# Tuning a nanobody against the phosphorelay protein LuxU

The target is LuxU, a phosphorelay protein from Vibrio.

Target sequence: MAESYLELTKLEQLKVQVGEAMFPTLLGLFKQELNEYREQLVGGDAEQIGRICHAIKGSAPSFGAKPLTQLATEMDLLFKSGRKEELQQQVPQLLEMLSNTEQGVNKLL

Starting nanobody: QVQLVESGGGLVQAGGSLRLSCAASERSSGLNVVGWFRQAPGKEREFVAAINLVLDSTDYADSVKGRFTISRDNNKNTISLQMNSLKPEDTAVYYCAARRQIFGPLDVEDFEHWGQGTQVTVSS

Predicted complex (target, then binder):
């Protein structure tokens, strides 16, 4: 279950890189980021959605969150192409992906 | 809402030094990366320096490496930018910026919160 939303190989590489003591702290901070993105997406306009997708695209790869990264990358392209209605239509899927990714993080904490 | 307030700007001769400070609300809940950007007249806002408060790491633009130092003050309420060996091309409005995101690029669009800016003018 966690493996479908988080690449465990990437997470092990991150743990080795930052050390066992820091790794749970980073996971907790990532979880906090995911929750805040979900909160900010509620009622957000296209500019806010685009900003969140850009942030996810920048941070999620370091935690191995491949499905989340892929969706955010697609949505970032929609925003940059001015396709705001299509961007808005993807928000429910992004909210679900953020939730599923957060659940994956919880299993590791 | 996070509030960032810069101070320390001013006029200085080439070769001189200035120290900028950025104060942030502590209740602003985990501002994890704090940076400085600058904007010269007619130019785009550009990255200067950043400190990652979680990883205790710093990053600098090539144009300021060896001359500028970003640091957290001992009281932990301010982030400072020590600017030494100033050049006329360092003349700009300097902005403090902050974000929660731990990883990611250090471009203008990657920062969520911004101060109002402080003018630095370096005369020849």
């Amino acid at each position: 279950m966690a493996e479908s939303y988080l690449e465990l190989t990437k997470l092990e590489q991150l743990k080795v890189q930052v050390g066992e003591a820091m790794f749970p702290t980073l996971l907790g901070l990532f979880k906090q980021e995911l929750n805040e993105y979900r909160e900010q997406l509620v009622g957000g306009d296209a500019e806010q959605i685009g900003r969140i997708c850009h942030a996810i695209k920048g941070s999620a790869p370091s935690f191995g969150a491949k499905p989340l990264t892929q969706l955010a990358t697609e949505m970032d392209l929609l925003f940059k192409s001015g396709r705001k209605e299509e961007l808005q239509q993807q928000v429910p899927q992004l909210l679900e992906m953020l939730s599923n990714t957060e659940q994956g993080v919880n299993k590791l904490l | 809402q996070v509030q960032l307030v810069e101070s320390g700007g001013g006029l200085v001769q080439a070769g001189g030094s200035l120290r900028l400070s950025c104060a942030a609300s502590e209740r602003s809940s985990g501002l994890n990366v704090v940076g400085w950007f600058r904007q010269a007249p007619g130019k785009e806002r550009e990255f200067v320096a950043a400190i990652n408060l979680v990883l205790d790491s710093t990053d600098y633009a090539d144009s300021v490496k060896g001359r500028f130092t970003i640091s957290r003050d001992n009281n932990k309420n301010t982030i400072s930018l020590q600017m030494n060996s100033l050049k006329p091309e360092d003349t700009a409005v300097y902005y403090c910026a902050a974000r929660r995101q731990i990883f990611g690029p250090l471009d203008v669009e990657d920062f969520e919160h911004w101060g109002q800016g402080t003018q630095v003018t370096v005369s020849s």

Residues are numbered sequentially along each chain, not by an antibody scheme. All structures and outcomes here are computational predictions, with no experiment behind them.

The starting design sits on a helical face of LuxU. From CDR2, V54 rests on target L29 and L55 on target L26. CDR3 supplies the rest. Its R100 forms a salt bridge with target E36, while Q101 lies over target A55 and S59 and hydrogen-bonds to the A55 backbone. Binder I102 meets target L29, with a backbone hydrogen bond to E33, and F103 nestles against target L26, S62 and F63. Binder E109 leans on target H54, and D110 hydrogen-bonds to it.

Every substitution is in the nanobody, and each variant is compared with its parent, the best design up to that point.

## 1. V54G

I'd call V54G a predicted loss for binding. This CDR2 valine covers target L29, which glycine only grazes. Binder F103 picks up target L29 and F30, and P105 meets target G58, but F103 leaves S62, Q101 leaves S59 and the salt bridge to E36 breaks. The valine probably both buries greasy surface and helps seat the loops, so it stays.

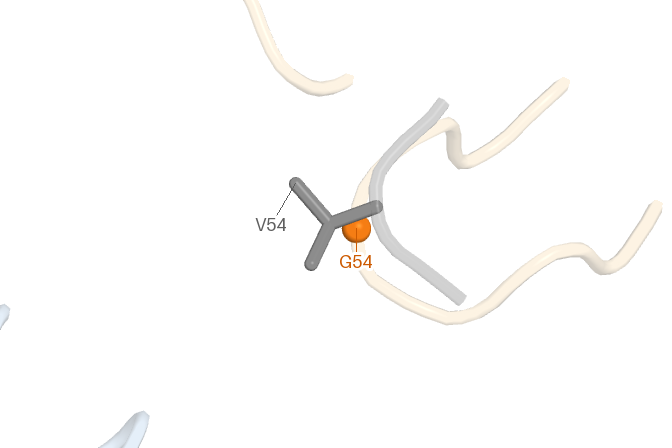
V54G, with the old binder laid onto the new pose and no target residue near enough to draw; close-ups show old side chains in gray, new ones in orange and target residues in blue. In every panel, a dashed line is a polar contact in that particular model; only those that persist from model to model count as bonds in the text.

## 2. Q101R

Against the target, Q101R is predicted to perform worse than the parent. Arginine still lies over target A55 and S59 and adds contact with E33, but the hydrogen bond to the A55 backbone disappears. Despite the nearby acid, no salt bridge forms, so the site may suit a neutral amide better than a long, charged side chain.

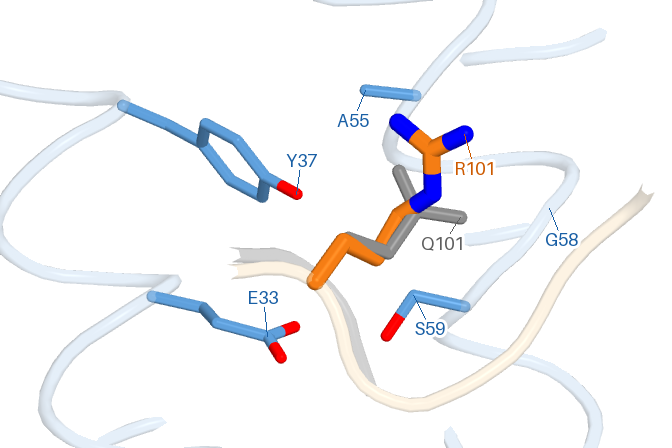
Q101R with target E33, Y37, A55, G58 and S59.

## 3. V54W/D110A

V54W/D110A is probably a worse binder. Tryptophan trades target L29 for V18, M22 and L26, while alanine gives up the hydrogen bond to target H54. Binder Q101 finds a hydrogen bond to target Y37, but I102 moves from L29 to L26 and loses its bond to E33. Either substitution could be responsible, and neither is kept.

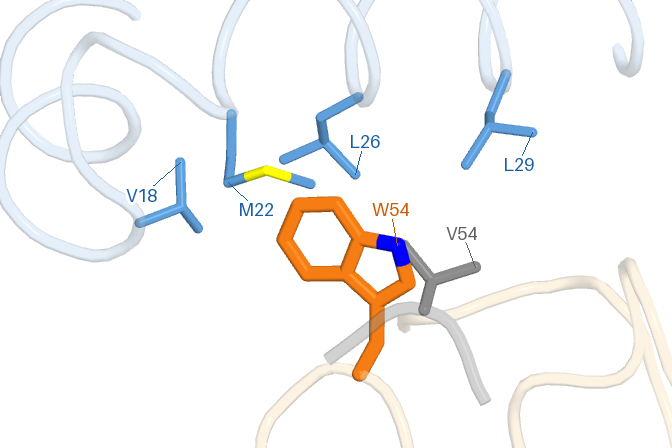
V54W with target V18, M22, L26 and L29.

## 4. D110Y

From what the model says, D110Y likely enhances binding. Instead of hydrogen-bonding to target H54, the position now lays a ring against H54 and G58. Glycine leaves an open patch on a helix, which a flat aromatic plausibly covers well. Binder Q101 switches its hydrogen bond from target A55 to Y37, and F103 reaches target L14, although I102 loses its bond to E33. This becomes the parent.

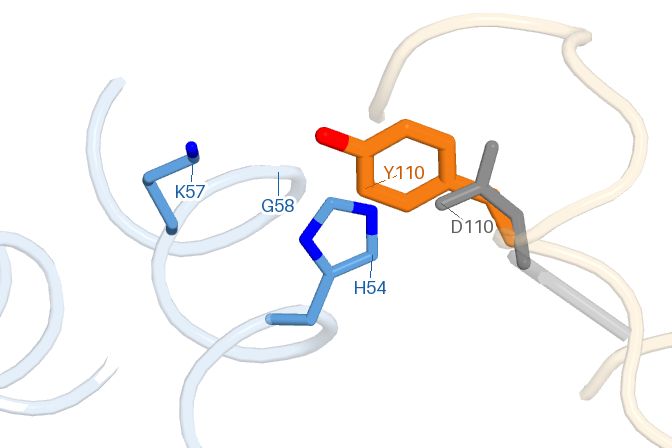
D110Y with target H54, K57 and G58.

## 5. G104S/Y110S

In the G104S/Y110S variant, predicted recognition of the target is far poorer. The model cannot place this nanobody reliably, so there are no new contacts to interpret. In the parent, G104 skims target G58 and Y110 covers H54 and G58. Losing the ring, constraining the loop at its glycine, or both could be the cause.

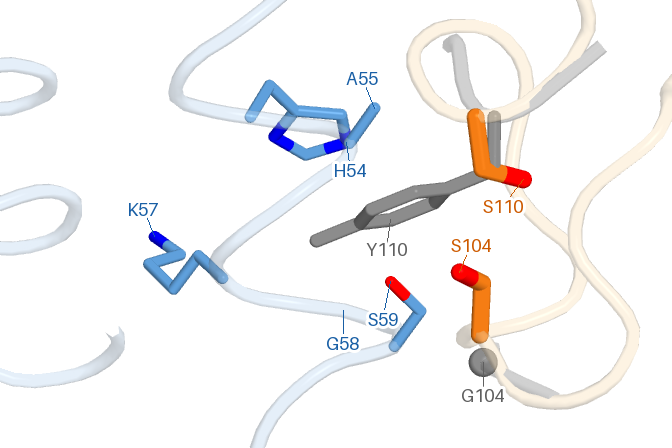
G104S/Y110S with target H54, A55, K57, G58 and S59.

## 6. N32Y

Predicted binding with N32Y improves. The CDR1 asparagine only brushes target L29, whereas tyrosine settles against it, joining binder V54 and I102 around that leucine. The likely benefit is fuller burial of a hydrophobic side chain. Y32 is carried forward alongside Y110.

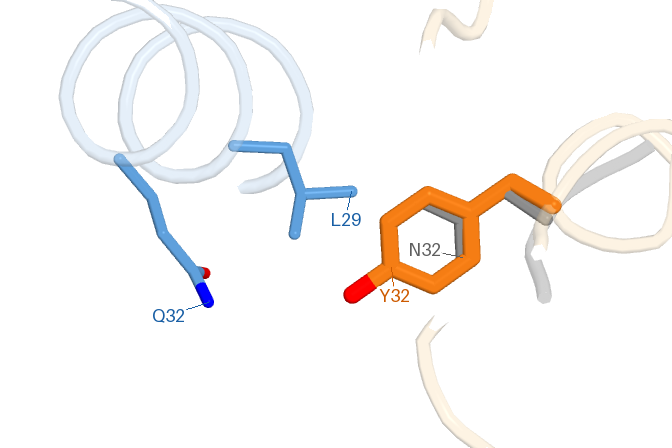
N32Y with target L29 and Q32.

## 7. S28T/I102V

I'd call S28T/I102V neutral for predicted binding. Neither serine nor threonine at CDR1 position 28 engages the target consistently. At 102, the shorter valine exchanges firm contact with target L29 for glancing contact with L26 and L29, apparently at little cost. The parent is unchanged.

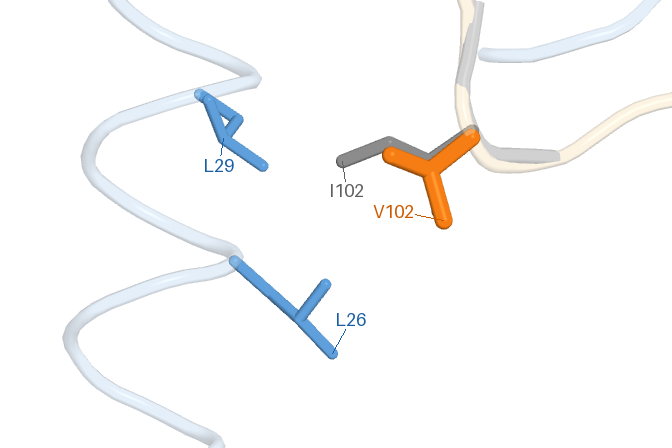
I102V with target L26 and L29.

## 8. P105L/Y110F

The P105L/Y110F variant is predicted to perform far worse than the parent. It adopts a different pose, in which leucine meets target R51 instead of G58 and phenylalanine has no lasting contact. The cover over target H54 and G58 from these positions is gone, but I can't separate the loss of the proline from that of the tyrosine hydroxyl.

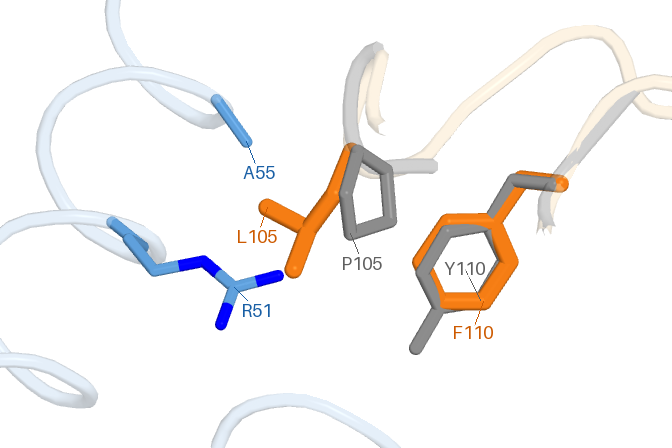
P105L/Y110F with target R51 and A55, the old binder laid onto the new pose.

## 9. P105H

P105H is probably a much worse binder. Proline sits against target G58, while histidine finds no steady partner. The effect spreads: binder Y110 also leaves G58, and Q101 loses its hydrogen bond to target Y37. Since this is a single substitution, it implicates the proline directly, and I suspect its compact, rigid ring shapes CDR3 for its neighbors.

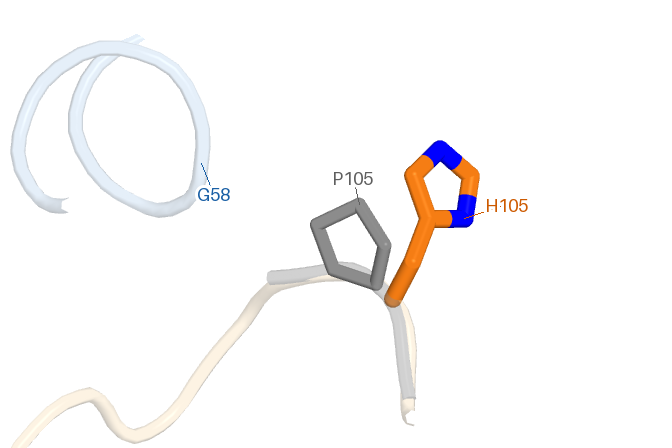
P105H with target G58.

## 10. E109D/E112D

The model suggests that E109D/E112D enhances binding. Both CDR3 acids shorten by a methylene and keep their charge. Position 109 leans on target H54 before and after, and 112 stays out of steady contact. The contacts don't explain the gain or say which substitution supplies it. Both enter the parent.

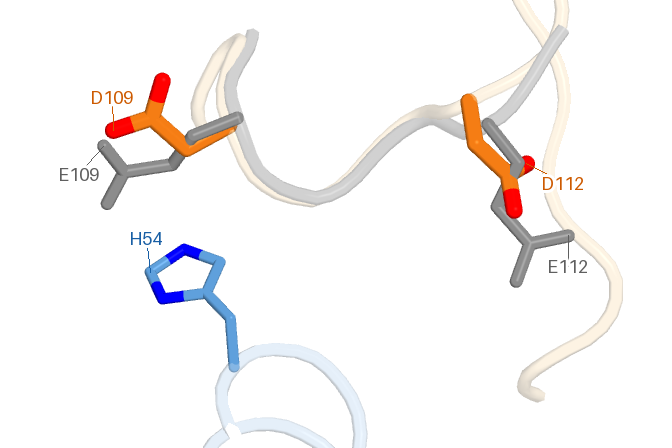
E109D/E112D with target H54.

## 11. Q101S/P105D

With Q101S/P105D, predicted recognition is much poorer. Serine hydrogen-bonds to target E33 and Y37 but lacks the glutamine's packing against E33 and S59. Aspartate at 105 loses target G58, and new contacts from binder I102 to target L26 and from Y110 to A55 don't make up the difference. Given P105H, replacing the proline may be enough to explain this, though serine could contribute.

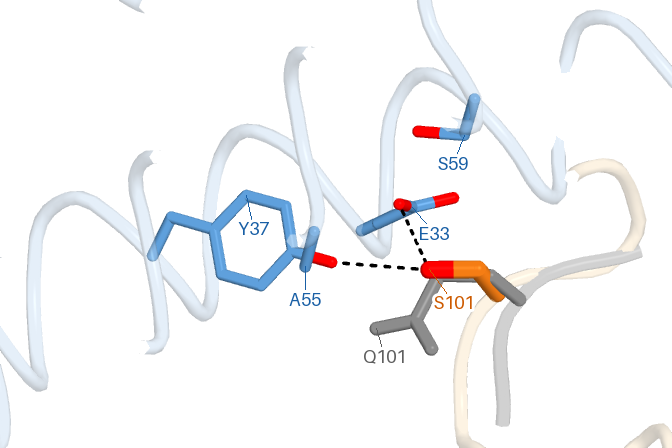
Q101S with target E33, Y37, A55 and S59.

## 12. I102V

Predicted binding with I102V holds. Tested alone, valine again makes only light contact with target L26 and L29, where isoleucine rests firmly on L29. The extra carbon seems dispensable, but removing it brings no clear gain, so the parent keeps I102.

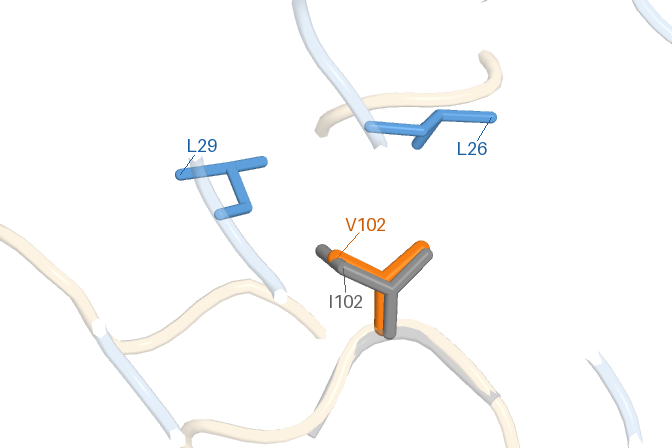
I102V with target L26 and L29.

## 13. P105Y/Y110L

I'd expect P105Y/Y110L to weaken binding. The new tyrosine covers target H54, K57 and G58, taking over much of the old Y110 site, while leucine just reaches target A55. The pose shifts: binder Y32, V54 and L55 pick up target M22, V18 and Q17, respectively, as CDR2 lets go of L26 and L29 and the salt bridge to E36 breaks. An aromatic on this patch seems insufficient when the rest of the interface is displaced.

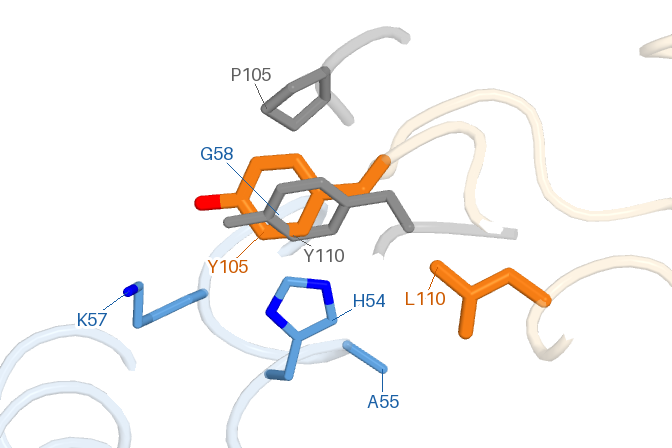
P105Y/Y110L with target H54, A55, K57 and G58.

## 14. D109N/Y110N

Against the target, D109N/Y110N is computed to fare far worse than the parent. N109 still touches target H54 but carries no charge. N110 hydrogen-bonds to H54 without covering G58, and binder Q101 returns from target Y37 to the A55 backbone. This resembles the arrangement before D110Y, which points to the missing ring, although the lost charge may matter too.

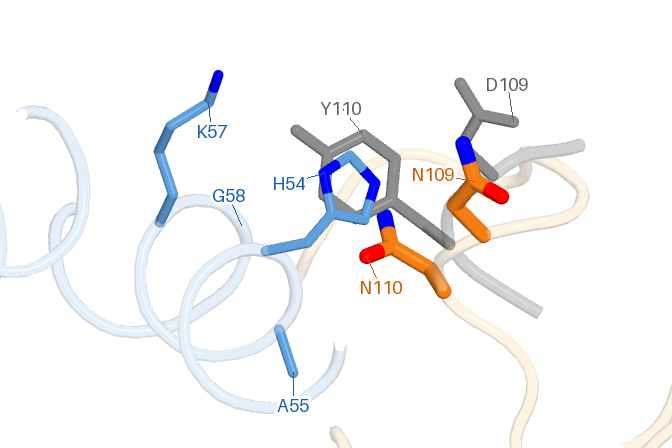
D109N/Y110N with target H54, A55, K57 and G58.

## 15. G104D/Y110F

G104D/Y110F is probably a far poorer binder. Where glycine skimmed target G58, aspartate brings a negative charge close to target E33, and phenylalanine lies on H54 and A55 rather than H54 and G58. The pose shifts, CDR2 leaves target L26 and L29, and binder Q101 loses its bond to Y37. Repulsion is a plausible cause, but Y110F is never tested alone and could share the blame.

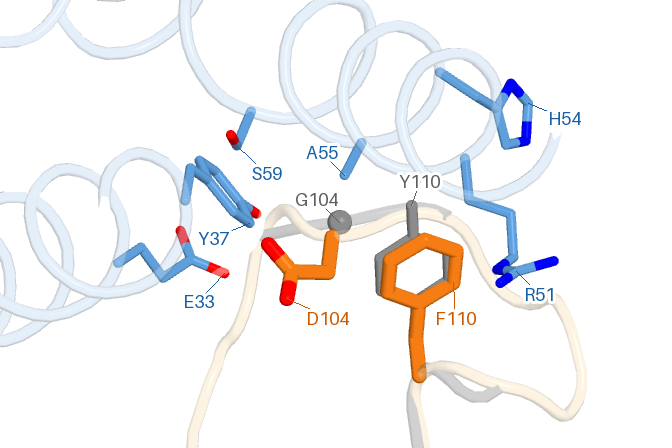
G104D/Y110F with target E33, Y37, R51, H54, A55 and S59, the old binder laid onto the new pose.

## 16. I102V/F103L

By the model's account, I102V/F103L likely strengthens binding. Leucine keeps the phenylalanine's contacts with target L14, S62 and F63 but releases L26. Valine now sits firmly against both target L26 and L29, and binder L55 extends to target V18 and M22. Because I102V alone is neutral in this parent, F103L makes the difference, at least alongside valine. The smaller side chain may let its neighbors settle closer. Both substitutions are kept.

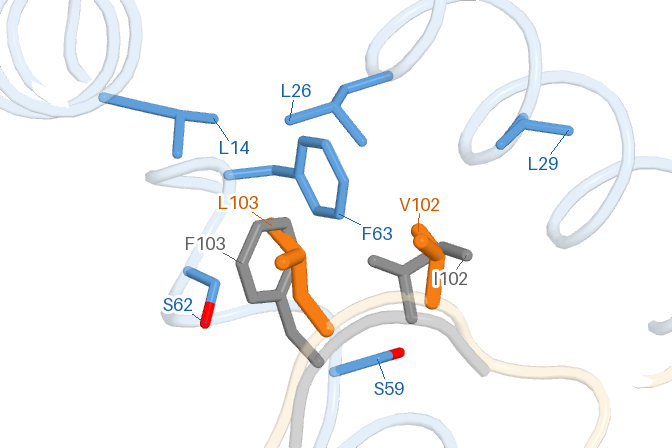
I102V/F103L with target L14, L26, L29, S59, S62 and F63.

## What LuxU wants from a binder

The best design is N32Y/I102V/F103L/E109D/D110Y/E112D. It is predicted to bind far better than the start, with a confidently modelled interface.

Final nanobody: QVQLVESGGGLVQAGGSLRLSCAASERSSGLYVVGWFRQAPGKEREFVAAINLVLDSTDYADSVKGRFTISRDNNKNTISLQMNSLKPEDTAVYYCAARRQVLGPLDVDYFDHWGQGTQVTVSS

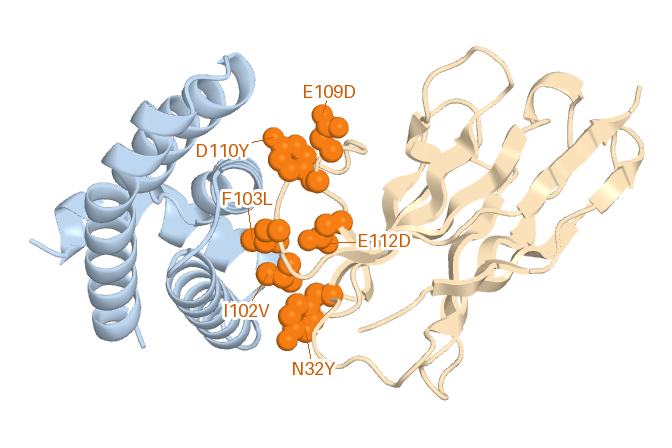
The final complex, with the target in pale blue, the binder in pale orange and side chains that differ from the start as orange spheres.

The predictions favor close, nonpolar cover of the target's hydrophobic patch. Binder Y32, V54 and V102 surround target L29, L55 spans target V18, M22 and L26, and L103 meets target L14, S62 and F63. Bigger is not always better: tyrosine helps at 32, but leucine beats phenylalanine at 103 when paired with V102.

Around target H54 and G58, the predictions favor tyrosine at binder 110, proline at 105 and glycine at 104, though the glycine is only ever changed together with Y110. Aspartates at 109 and 112 are favored as a pair. Between the two patches, a neutral glutamine at binder 101 hydrogen-bonds to target Y37, and R100, never itself substituted, pairs with target E36.

The predictions argue against replacing P105, stripping the side chain from V54 or putting arginine at 101. On evidence from paired substitutions, they also discourage giving up the tyrosine at 110 or placing an acid near target E33.